# Side-chain swaps in a minibinder against a DUF4157 domain-containing protein

The target is a DUF4157 domain-containing protein from Flavobacteriaceae.

Target sequence: MIVCKWLPKNIAALTLYPFVIYKKAAYAEDPVLVNHERIHLKQQIELLIIPFYLWYAIEFILRFLYCRNSRKAYRAISFEREAYEHEADFSYLEKRKCYNFLRKR

Starting binder sequence: EREFYRAEIDGRRLSLVLIASGRARAFVRVGGRWRPASRRMRRKAYRWVLRHRKRFSRRFIRQARRHFLQ

Computed backbone of the complex, before any changes:
């Protein structure tokens, strides 16, 4: 567990395989947030880590150019849509299919 | 902003959470896993929130009223 209080105010945690960085130590005890970041760990390893970061960045840019709103663009990213959809399902990772972020939402 | 609170009700550990969608959720620790709280347990959780009002944000209390009592 890594804690960095200087994370931006709208970011509670950041996943950089193999690490999850939390803005506050208490957040690492939030089961929903922990599950959300575990979904990102799976996404990152299945895309061999570096390709994940490239895809994330490119998708963010394309969605930001389309909607001109950074918060909307962030929430529209396929990786984030998967994570938000399943963050409260604690059995999700046991049954998750590879590349499930590609599923239309 | 995410909000996370711990509670103990009827000898069970609970996690009371404000998720990113703005919904309040309650989870019970059972057998080393977190499971969604039953309707009965959600009602108990809401009463616990009211008894410990000072520990919770106004936003969380409002969302718990909306979502725990269904």
């Amino acid at each position: 567990m890594i804690v960095c209080k200087w994370l931006p105010k709208n970011i509670a945690a950041l996943t950089l395989y193999p690490f999850v960085i939390y803005k506050k130590a208490a957040y690492a005890e939030d089961p929903v947030l922990v599950n959300h970041e575990r979904i990102h760990l799976k996404q990152q390893i299945e895309l061999l880590i570096i390709p994940f970061y490239l895809w994330y960045a490119i998708e963010f840019i394309l969605r930001f150019l389309y909607c001109r709103n950074s918060r909307k663009a962030y929430r529209a990213i396929s990786f984030e849509r998967e994570a938000y959809e399943h963050e409260a399902d604690f059995s999700y990772l046991e049954k998750r299919k590879c590349y499930n972020f590609l599923r239309k939402r | 902003e995410r909000e996370f609170y711990r509670a103990e009700i009827d000898g069970r550990r609970l996690s009371l959470v404000l998720i990113a969608s703005g919904r309040a959720r309650a989870f019970v620790r059972v057998g080393g896993r977190w499971r969604p709280a039953s309707r009965r347990m959600r009602r108990k959780a809401y009463r616990w929130v009211l008894r410990h009002r000072k520990r919770f944000s106004r936003r969380f209390i409002r969302q718990a009223r909306r979502h725990f009592l269904q």

All structures and binding outcomes described here are computed predictions, not measurements.

## The strand 2 face and the N-terminal loop

Trial 1 makes the swap S15D on strand 2 of the binder, where the serine rests against target P31. According to the prediction, S15D makes the binder far worse at holding the target, and the starting design remains the running best. The variant has no reliable bound position from which to read contacts. A likely cause is the cost of pressing a charged carboxylate against a nonpolar proline ring, near the target's acidic E29.

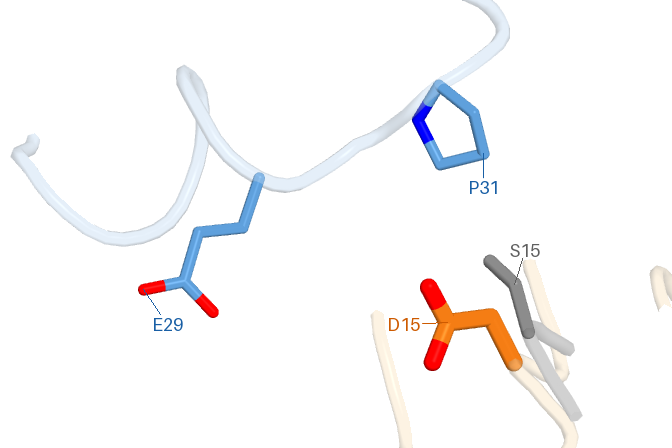
S15D near target E29 and P31, with the old side chain in gray, the new one in orange and target residues in blue. Throughout, dashed lines are the polar contacts of just the one model drawn; the discussion ignores those that don't recur across predictions.

Trial 2 places R2P in the binder's N-terminal loop, where the arginine lies against target L33 and forms a salt bridge with target E87. Predicted engagement of the target wanes sharply, and the swap is dropped. No convincing complex emerges. Proline has neither the charge nor the reach to pair with E87, and it also restricts the backbone, so either effect could be responsible.

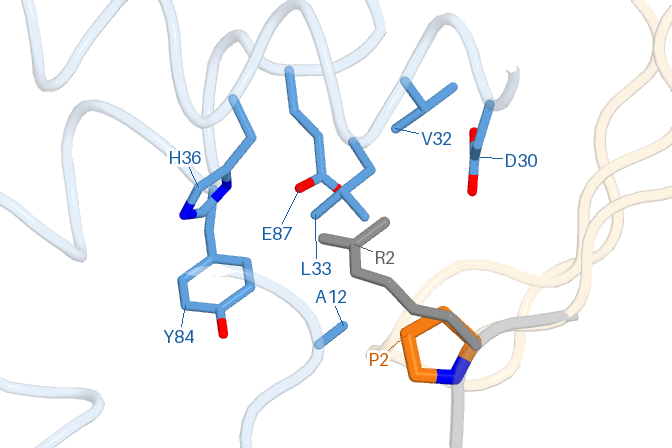
R2P laid onto the earlier design's pose, with target residues including L33, H36 and E87.

## The strand 4 contact with target E94

Trial 3 introduces R33T on strand 4, replacing a binder arginine that forms a salt bridge with target E94. Under R33T, computed affinity holds about steady, and the running best is unchanged. The threonine makes no lasting contact with the target. The salt bridge therefore seems to contribute little, as is common for charge pairs that must compete with water.

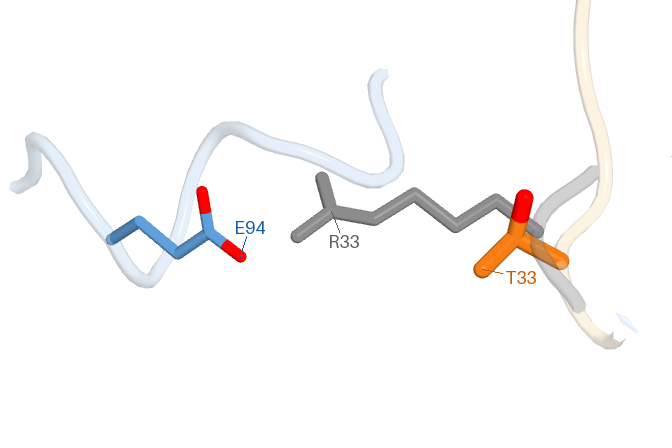
R33T shown with target E94.

Trial 4 replaces the same partner of target E94 with an aromatic residue, through R33Y. This variant is predicted to bind about as well as the running best, which keeps R33. Tyrosine also finds no stable partner on the target. With both a small and a large uncharged residue tolerated, the position appears to matter little to the interface.

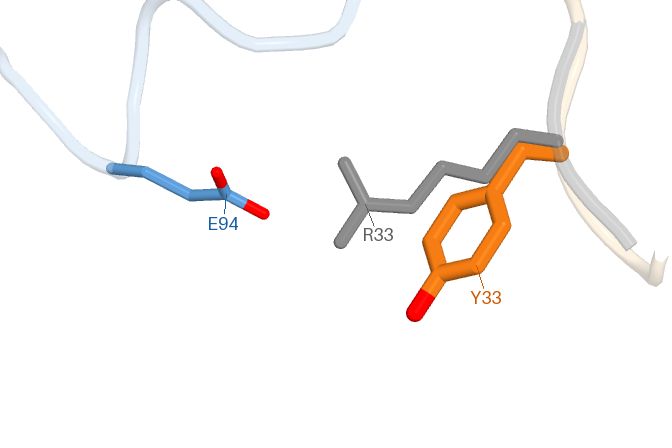
R33Y shown with target E94.

## The loops and strand 1

Trial 5 tests R2M, again removing the binder arginine that touches target L33 and pairs with target E87. The model suggests that R2M leaves affinity far lower than before, so the arginine stays. The variant cannot be placed on the target with confidence. Methionine is long and flexible and lacks proline's backbone restriction, which points to loss of the charged group as the problem shared by both swaps.

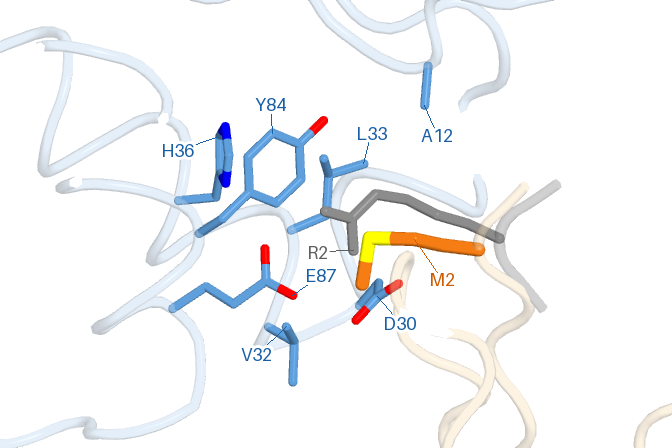
R2M laid onto the earlier design's pose, with target residues including L33, H36 and E87.

Trial 6 makes A20R in the binder loop after strand 2, where the alanine sits against target Y84. According to the prediction, A20R weakens the binder's hold on the target, and it is not kept. The bound arrangement becomes uncertain. Arginine may be too large for a site that suits a methyl group, and the nearby target residues R71 and R75 could add charge repulsion.

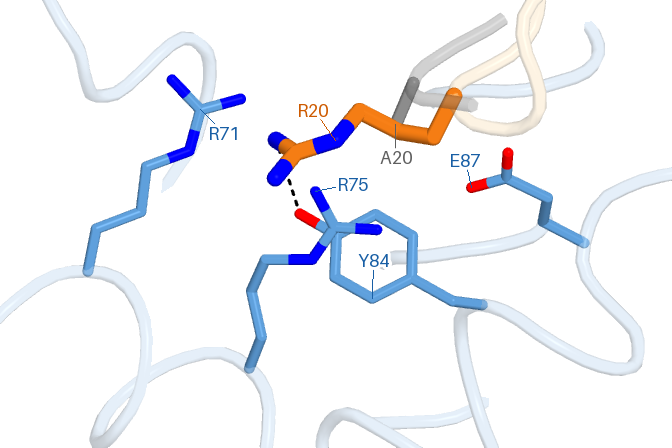
A20R shown with target R71, R75, Y84 and E87.

Trial 7 introduces F4M on binder strand 1, where the phenylalanine lies across target E29, D30 and P31. Modelled engagement of the target wanes, and F4 is retained. No dependable set of contacts can be assigned to the methionine. It preserves hydrophobic character, but a flexible chain probably covers this stretch of the target less well than a flat, rigid ring.

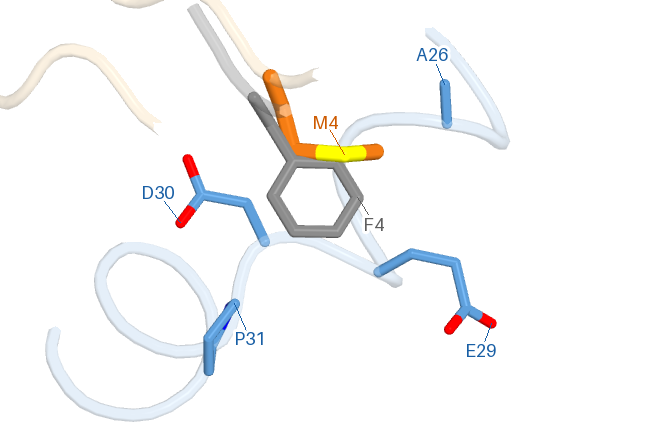
F4M shown with target A26, E29, D30 and P31.

Trial 8, F4R, exchanges the same ring over target E29, D30 and P31 for a positive side chain. Under F4R, expected affinity drops steeply, and the running best stays as it is. The prediction settles on no clear binding position. Although E29 and D30 are acidic, the two swaps together suggest that this patch rewards aromatic packing more than a complementary charge at position 4.

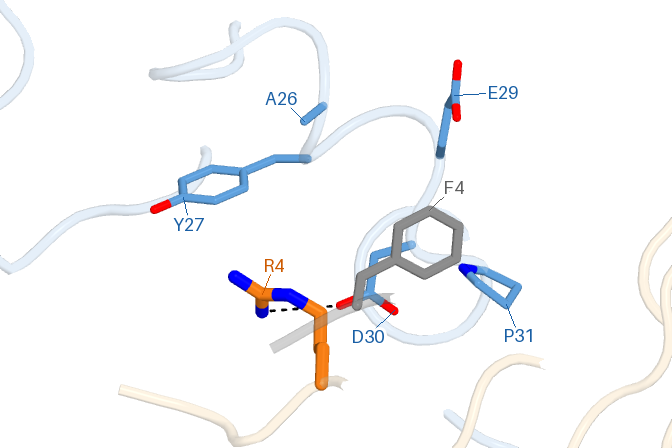
F4R shown with target A26, Y27, E29, D30 and P31.

Trial 9 makes A20L, enlarging the binder alanine that touches target Y84 without adding charge. The variant is predicted to bind less well and is set aside. Its placement on the target is again unresolved. Since a neutral residue is also unfavorable here, size is a more plausible common cause than charge alone.

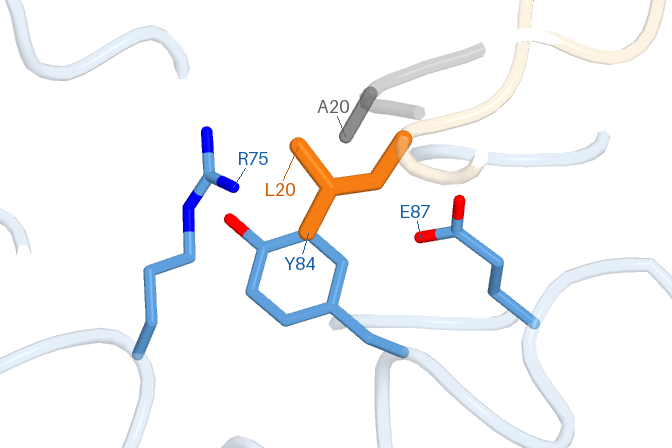
A20L shown with target R75, Y84 and E87.

## The central strands and their surroundings

Trial 10 introduces I19M on binder strand 2, where the isoleucine contacts target V32. The model suggests that I19M leaves affinity higher than before, and the variant becomes the running best. M19 keeps the V32 contact and also reaches target E87, while binder R2 gains a hydrogen bond to target H36. The longer, unbranched side chain probably spans the space between V32 and E87 better, and the new bond at R2 may add to the benefit.

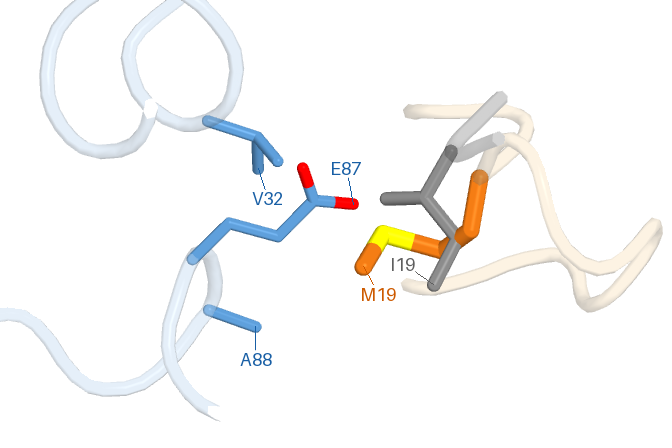
I19M shown with target V32, E87 and A88.

Trial 11 adds W48Y to the I19M design, changing a tryptophan in binder helix 1 that has no persistent contact with the target. According to the prediction, W48Y makes the binder little better or worse at holding the target, and it is not carried forward. The tyrosine likewise stays clear of the target. An exchange of aromatic residues away from the interface presumably leaves the binding face undisturbed.

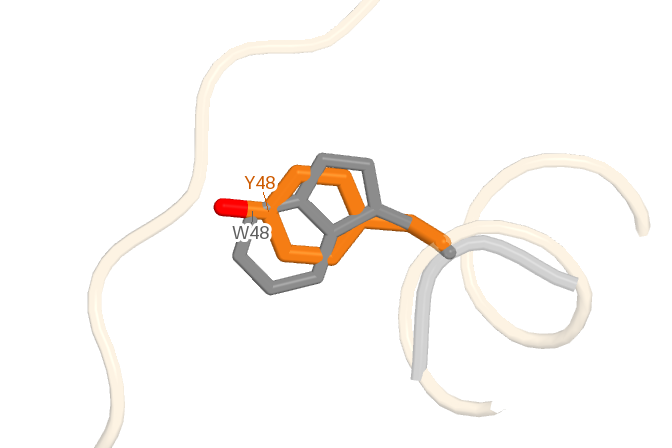
W48Y, with no target residue close enough to be drawn.

Trial 12 makes F27S on binder strand 3, where the ring in the running best nestles against target V32, A88 and F90. Computed engagement of the target falls sharply, and F27 stays. The variant yields no trustworthy complex. A small, polar serine would leave this hydrophobic patch largely uncovered, which likely accounts for the loss.

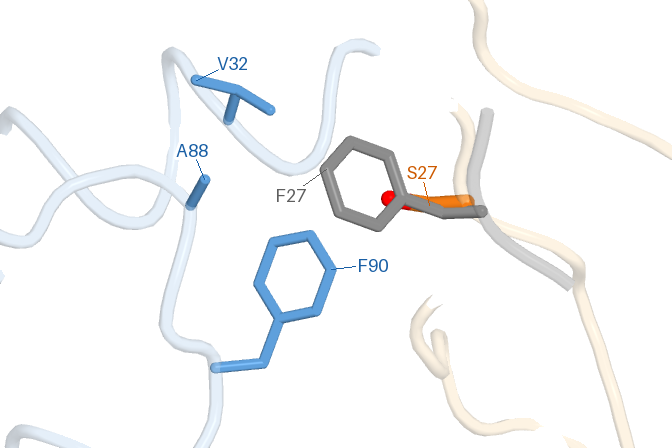
F27S shown with target V32, A88 and F90.

Trial 13 tests A20M, offering a long, flexible side chain in place of the binder alanine beside target Y84. Under A20M, predicted affinity goes down, and the alanine is kept. M20 still touches Y84, but binder R2 loses its hydrogen bond to target H36, and binder R6 no longer lies against target E29. The added bulk may shift the binder's seating, in keeping with the results for arginine and leucine at this position.

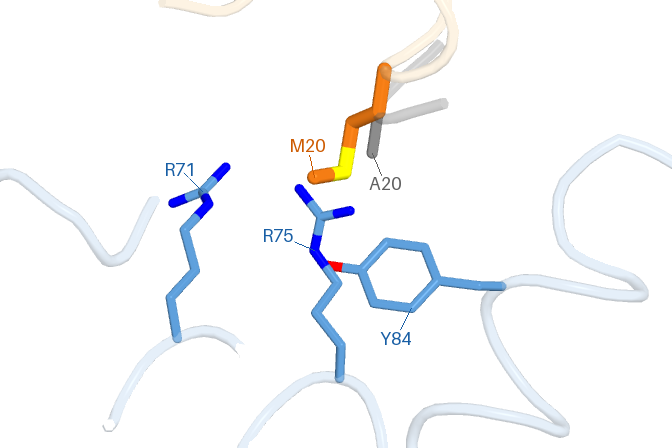
A20M shown with target R71, R75 and Y84.

Trial 14 introduces S15A, removing the hydroxyl from the binder serine that meets target P31. This variant is expected to bind better and becomes the running best, carrying both I19M and S15A. A15 maintains the P31 contact, while binder R6 loses its packing against target E29, so the contacts alone do not explain the gain. One reading that also fits S15D is that the proline ring prefers a small nonpolar neighbor, which is easier to remove from water than a hydroxyl or carboxylate.

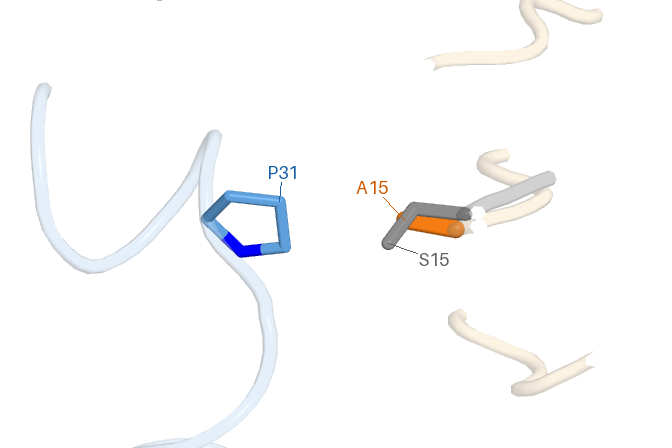
S15A shown with target P31.

Trial 15 makes F27I, putting a branched hydrophobic residue in place of the binder ring that contacts target V32, A88 and F90. The model suggests that F27I leaves affinity much lower than in the running best, and the swap is discarded. I27 retains only the F90 contact, and a salt bridge between binder E1 and target R71 also disappears. Taken with F27S, this implies that hydrophobicity is not enough and that the breadth of the ring is needed to bridge the patch.

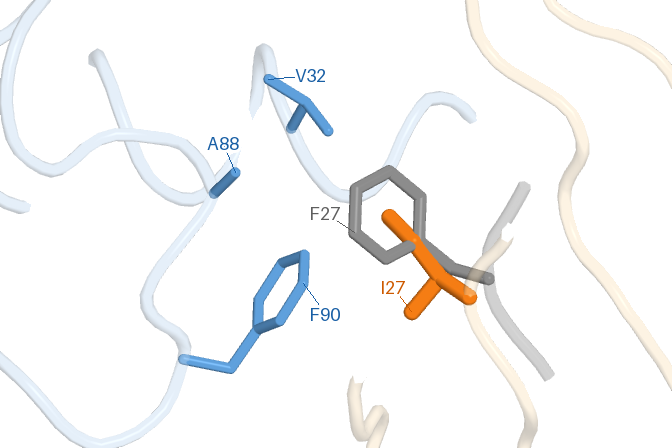
F27I shown with target V32, A88 and F90.

## Contacts around target D30, V32 and E87

Trial 16 introduces V17N on binder strand 2, where the valine leans on target V32. According to the prediction, V17N makes the binder better at holding the target, and it joins I19M and S15A in the running best. N17 still contacts V32 and adds a hydrogen bond to target D30. Asparagine is close to valine in size, so it probably preserves the fit while its amide supplies a polar interaction that valine cannot make.

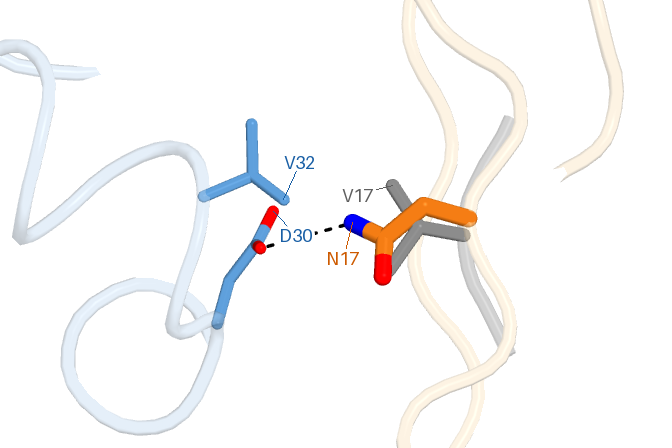
V17N shown with target D30 and V32.

Trial 17 applies R2P to this running best, in which the binder arginine's steady contact is its salt bridge to target E87. Predicted engagement of the target wanes severely, and R2 is retained. As in trial 2, no well-defined complex is found. The changes on strand 2 evidently do not compensate for removing this arginine, which supports a central role for its pairing with E87.

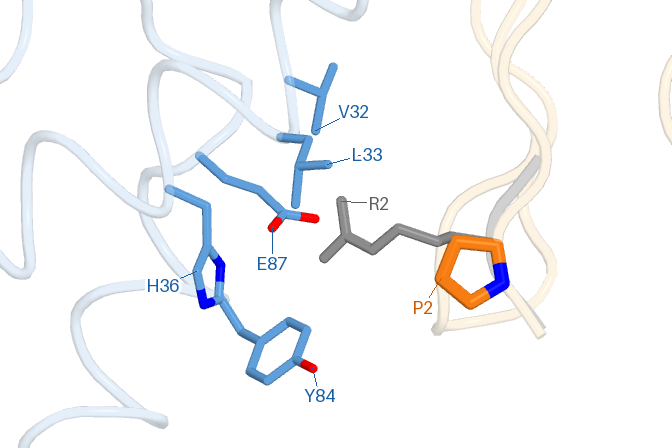
R2P laid onto the earlier design's pose, with target V32, L33, H36, Y84 and E87.

## The interface as a whole

The best design overall carries S15A, V17N and I19M, all on strand 2. It is predicted to bind far better than the starting design, and its interface is modelled with confidence.

Final binder sequence: EREFYRAEIDGRRLALNLMASGRARAFVRVGGRWRPASRRMRRKAYRWVLRHRKRFSRRFIRQARRHFLQ

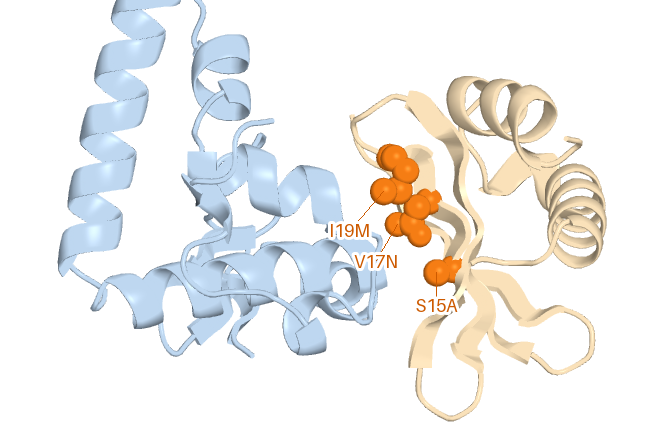
The whole final complex, with the target in pale blue, the binder in pale orange and the side chains that differ from the start as orange spheres.

The predictions favor a binder anchored by R2, F4 and F27. Position 2 calls for an arginine that pairs with target E87, position 4 for an aromatic ring across target E29, D30 and P31, and position 27 for a ring broad enough to span target V32, A88 and F90. Binder W34 also lies against target P31 and F90, and binder R6 forms a salt bridge with target E29, but neither is swapped, so their importance is untested.

Along strand 2, the predictions favor a small nonpolar residue at position 15 against target P31, a compact hydrogen-bonding residue at 17 beside target D30, and a long, flexible hydrophobic residue at 19 that reaches from target V32 to E87. Position 20 does best as alanine against target Y84. Binder positions 33 and 48 accept the swaps tried, with no clear predicted gain.

The changes that the predictions disfavor are removing the arginine at position 2, replacing the ring at 4 or 27 with a nonaromatic side chain, placing a negative charge at 15, and adding bulk at 20.